Designing an antibody Fv against a DUF433 protein

This site asks a binder to cover nonpolar helical surface while also accommodating loops that carry an arginine and two neighboring histidines. Burying nonpolar groups generally pays, whereas burying polar ones is costly unless they find partners. The target is a DUF433 domain-containing protein from Thermodesulfobacteriota. All structures and binding outcomes here are computed, not measured.

Target sequence: MSNPGIAGGRPVIEGTRITVNCIAGYYQLGMSIDEILDSLHHLTPSQVHSALAYYFDHQDEINLDLEEIANIEYWKNQVQSHPEQ

Starting Fv: VH: EVQLVESGGGLVQPGGSLRLSCAASGYTFSSYELHWVRQAPGKGLEWVGMIFPGTGDTRFNPNFKDRFTISADTSKNTAYLQMNSLRAEDTAVYYCATIVGDSLGLDYWGQGTLVTVSS VL: DIQMTQSPSSLSASVGDRVTITCKSSQSIYEIFLFLNYLAWYQQKPGKAPKLLIYWADNLQSGVPSRFSGSGSGTDFTLTISSLQPEDFATYYCQQYYSLPETFGQGTKVEIK

The prefixes H: and L: mark the binder's heavy and light chains, each numbered sequentially. Unprefixed residues, such as histidine H42 and leucine L29, belong to the target. Each step edits the parent sequence, the best design so far.

1. What does L:E31W do in CDR-L1? Result: It is strongly disfavored by the calculation and is dropped. The glutamate lies against helical C22 and Y26 and hydrogen-bonds to Y26. With tryptophan, no reliable binding arrangement emerges, perhaps because the bulky ring neither fits nor replaces that hydrogen-bond acceptor.

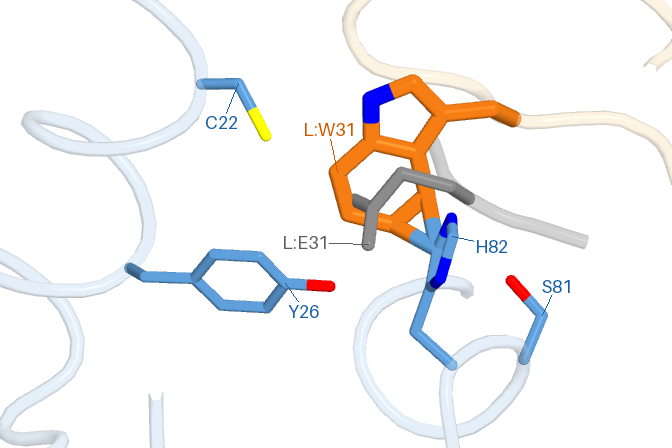
L:E31W near C22 and Y26, with the old side chain gray, the new one orange and target residues blue. The close-ups each come from a single predicted structure, whose polar contacts are dashed; some don't hold up in repeat predictions, and the text doesn't count them.

2. How does L:S99R fare in CDR-L3? Result: It comes out ahead in the prediction and is kept. Serine only grazes H41, whereas arginine rests against S39 and hydrogen-bonds to Y26 and the S39 backbone. Its length apparently brings donor groups to partners that serine cannot reach.

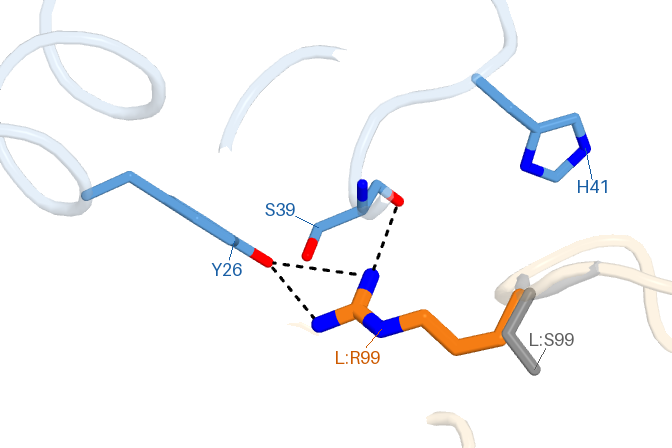
L:S99R with Y26, S39 and H41.

3. What follows from shortening an acid with L:E31D? Result: The variant scores below the parent sequence and is set aside. Aspartate keeps the Y26 hydrogen bond but loses the packing against C22 and Y26, suggesting that reach matters alongside charge. Elsewhere, contacts form with I72 and K76, while H:D102 and L:N59 lose their polar links to R17.

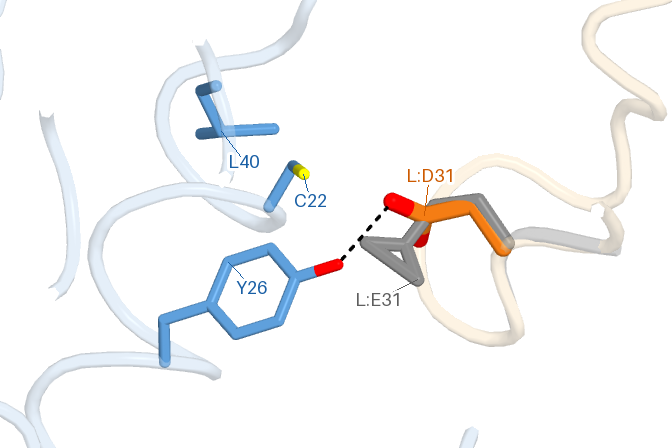
L:E31D beside C22, Y26 and L40.

4. What happens when H:T55N in CDR-H2 accompanies L:F35L in CDR-L1? Result: The pair scores level with the parent sequence, which stays. Asparagine brushes T44 and P45, where threonine has no steady contact, and leucine meets I72 as well as I69. Other packing appears, but the H:D102 salt bridge to R17 goes, so gains and losses may cancel.

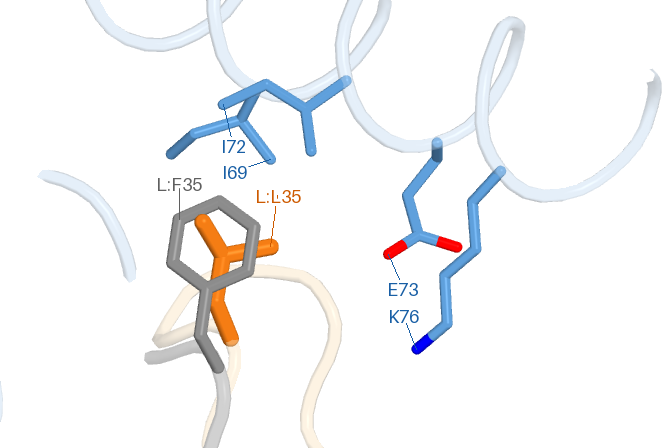
L:F35L among I69, I72, E73 and K76.

5. What does removing a CDR-L3 ring with L:Y98A do? Result: The edit comes out behind in the prediction, so tyrosine stays. That tyrosine only skims Y26, S39 and H41, yet without it L:R99 loses its hold on Y26 and S39. The ring probably helps position its neighbor.

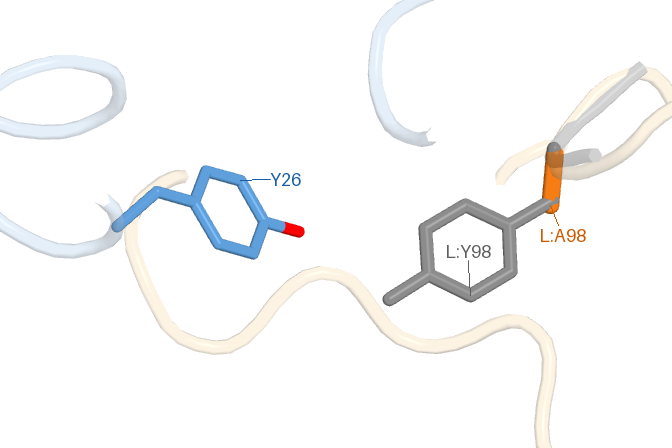
L:Y98A near Y26.

6. How do H:R59T in CDR-H2 and L:L36D in CDR-L1 fare together? Result: They are disfavored by the calculation, and neither is kept. Aspartate adds a salt bridge to R17, which leucine merely rests against, but H:D102 and L:N59 lose their bonds to that residue. Threonine gives up arginine's faint contacts with L37, H41 and L43. Either edit could be responsible.

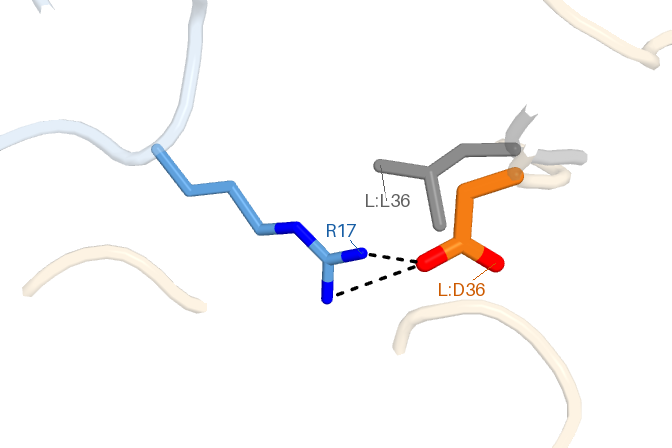
L:L36D beside R17.

7. What is the effect of H:F52I in CDR-H2? Result: It scores far below the parent sequence and is discarded. Phenylalanine spans H42, L43 and T44, while the isoleucine variant cannot be placed confidently on the target. A broad, flat ring seems to cover this loop better than a branched side chain.

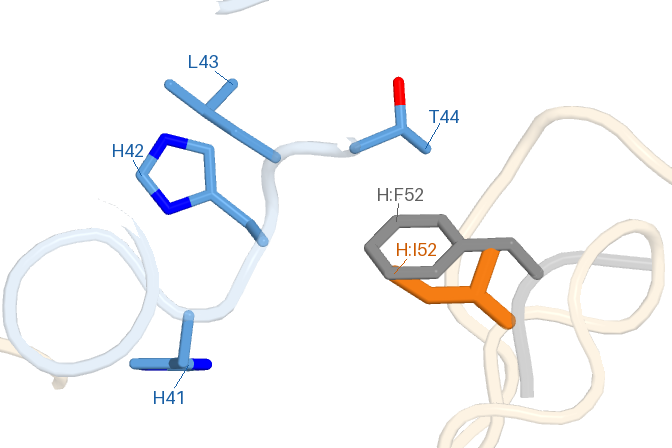
H:F52I with H41, H42, L43 and T44.

8. What does proline do in CDR-L1, through L:I32P? Result: The prediction is about unchanged, and isoleucine stays. Both residues lie against E73, and L:F35 gains contact with I72. The loop appears to tolerate a constrained backbone here.

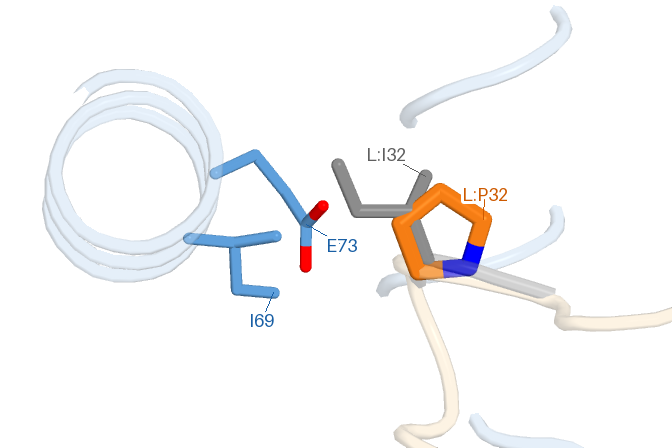
L:I32P near I69 and E73.

9. How does CDR-L3 respond to L:L100F? Result: The variant comes out far behind in the prediction and is dropped. Leucine sits against H41, but phenylalanine yields no dependable model of the complex. The space may be too tight for a rigid ring.

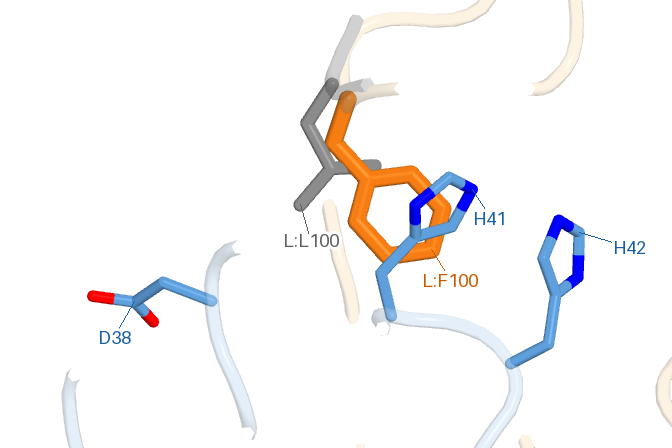
L:L100F laid onto the parent sequence's pose, with D38, H41 and H42.

10. What comes of pairing H:D102N in CDR-H3 with L:F35M? Result: The pair scores below the parent sequence and is not adopted. Neutral asparagine still touches R17 but loses the salt bridge and the T16 contact, while methionine meets I72 in place of I69. The L:N59 bond to R17 and the L:Y97 packing against H42 also disappear. Neither edit can be singled out.

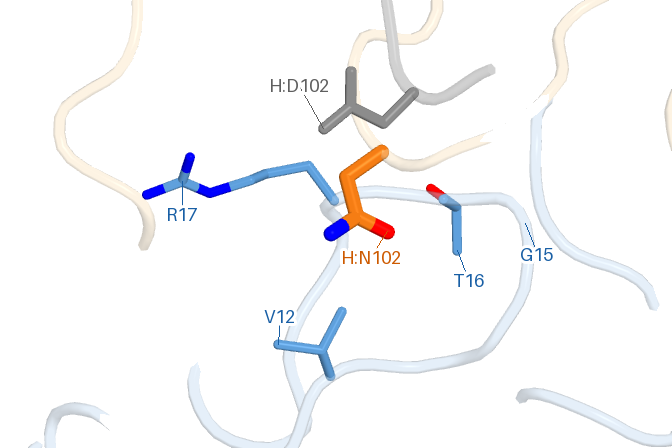
H:D102N with V12, G15, T16 and R17.

11. What does deleting a CDR-L1 hydroxyl with L:Y38F do? Result: It is favored by the calculation and joins the parent sequence. Tyrosine grazes I18 and H42, phenylalanine only H42. Elsewhere, H:R59 settles against H41 and L:F33 against I69, although H:D102 and L:N59 lose their bonds to R17. The local contacts do not explain the gain, though the hydroxyl may be costly to bury.

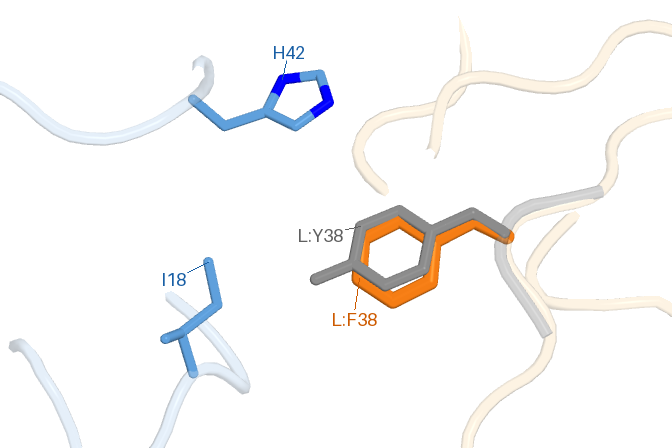
L:Y38F near I18 and H42.

12. How does adding an acid to CDR-L2 with L:N59D turn out? Result: It comes out about even in the prediction and is not kept. A glancing contact with R17 becomes a salt bridge, while L:F33 leaves I69. Pairing the charges may barely repay the cost of stripping away their water.

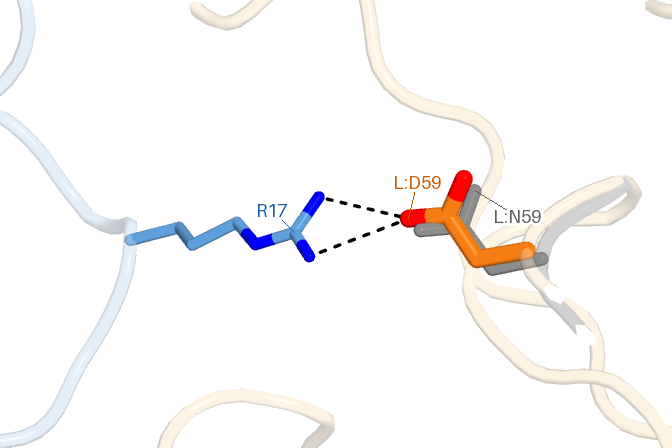
L:N59D beside R17.

13. What happens when L:R99S restores the original serine? Result: The reversal is disfavored by the calculation, so arginine remains. The hydrogen bonds to Y26 and the S39 backbone give way to a faint touch on H41, and H:R59 loses its H41 packing. This supports the interpretation of step 2.

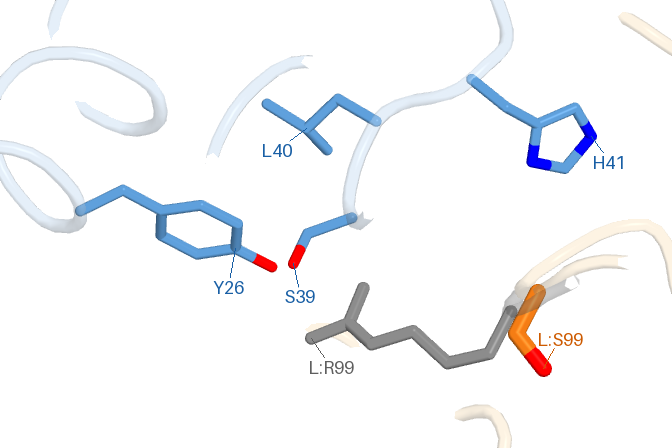
L:R99S with Y26, S39, L40 and H41.

14. What does a small polar residue do in L:E31S? Result: This variant scores far below the parent sequence and is discarded. Serine scarcely reaches C22 and Y26 and loses glutamate's hydrogen bond. Although L:Y98 now bonds to Y26, L:R99 loses both of its hydrogen bonds to the target. Glutamate may therefore help organize a polar network around Y26.

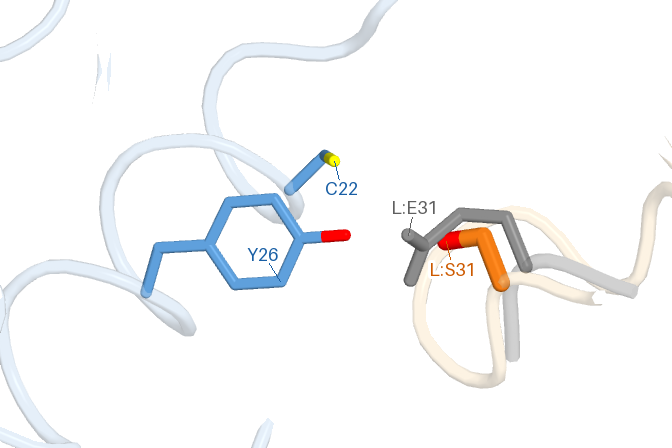
L:E31S beside C22 and Y26.

15. What is the effect of removing a methyl group with H:T55S? Result: The calculation shows no clear preference, and the parent sequence stands. Threonine just brushes T44 and serine makes no lasting contact, so there is probably little to lose.

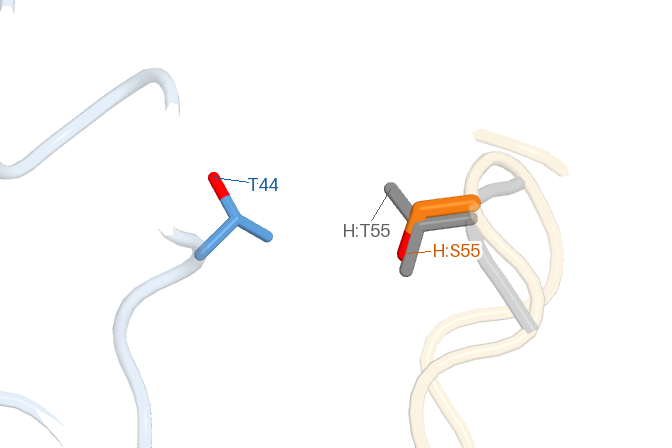
H:T55S near T44.

16. How do H:T55I and H:D102G fare together? Result: They come out ahead in the prediction, and both are kept. Isoleucine nestles against T44, plausibly helped by its larger nonpolar surface. Glycine only skims G15, T16 and R17, replacing an aspartate that contacts T16 and R17 but has already lost its salt bridge. Added packing, removal of an unpaired charge, or both could account for the gain.

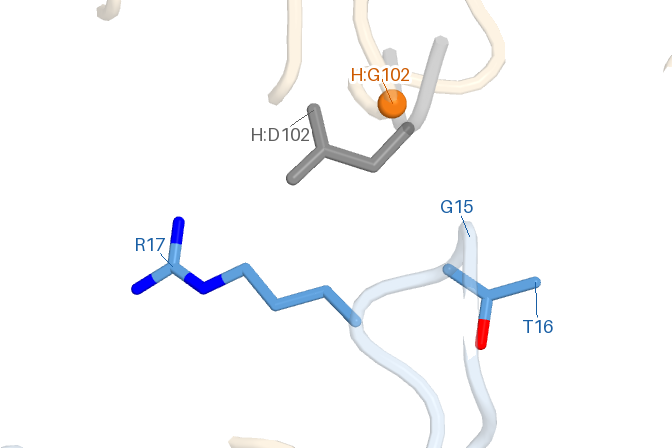
H:D102G with G15, T16 and R17.

17. What does L:Y97L do in CDR-L3? Result: It scores below the parent sequence, so tyrosine is retained. Both residues lie against H42 and hydrogen-bond to it through their own backbone, but with leucine, L:E102 loses its packing against H41. The ring may help shape the surface that receives both histidines.

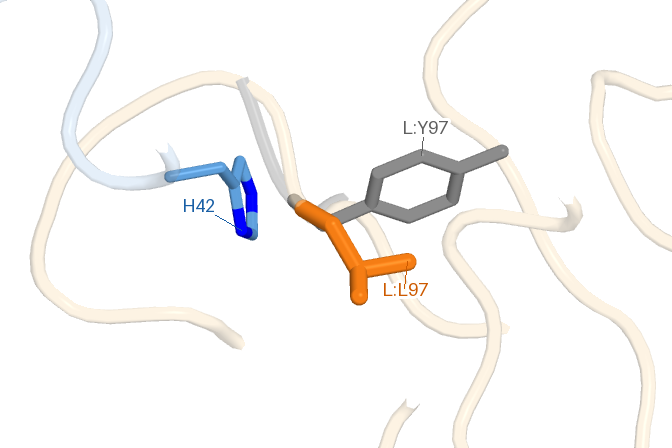
L:Y97L beside H42.

The best design comes from step 16 and carries H:T55I, H:D102G, L:Y38F and L:S99R. It comes out far ahead of the starting Fv in the prediction, with moderate confidence in the modelled interface.

Final Fv: VH: EVQLVESGGGLVQPGGSLRLSCAASGYTFSSYELHWVRQAPGKGLEWVGMIFPGIGDTRFNPNFKDRFTISADTSKNTAYLQMNSLRAEDTAVYYCATIVGGSLGLDYWGQGTLVTVSS VL: DIQMTQSPSSLSASVGDRVTITCKSSQSIYEIFLFLNFLAWYQQKPGKAPKLLIYWADNLQSGVPSRFSGSGSGTDFTLTISSLQPEDFATYYCQQYYRLPETFGQGTKVEIK

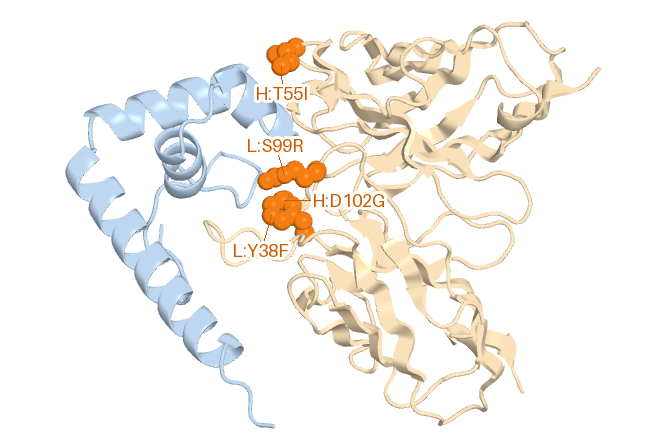
The final complex, with the target pale blue, the binder pale orange and side chains that differ from the start as orange spheres.

What does this target want from a binder? Around Y26, the predictions favor long polar side chains: glutamate at L:31 and arginine at L:99, apparently supported by L:Y98. Nearby, nonpolar L:F33, L:L34 and L:F35 cover the surface around I18, C22, L29 and I69, although only L:F35 is varied here.

Along the loop from H41 to T44, the predictions favor aromatic rings at H:52 and L:97 and leucine at L:100, with H:E33 and L:E102 supplying modelled hydrogen bonds to the histidines. They also prefer phenylalanine to tyrosine at L:38, and favor isoleucine at H:55 together with glycine at H:102.

The predictions argue against shortening or greatly enlarging L:E31, placing phenylalanine at L:100, or removing the rings at H:52, L:97 and L:98. Salt bridges to R17 appear to be a low priority, since neither variant that adds one comes out ahead and the best design has none.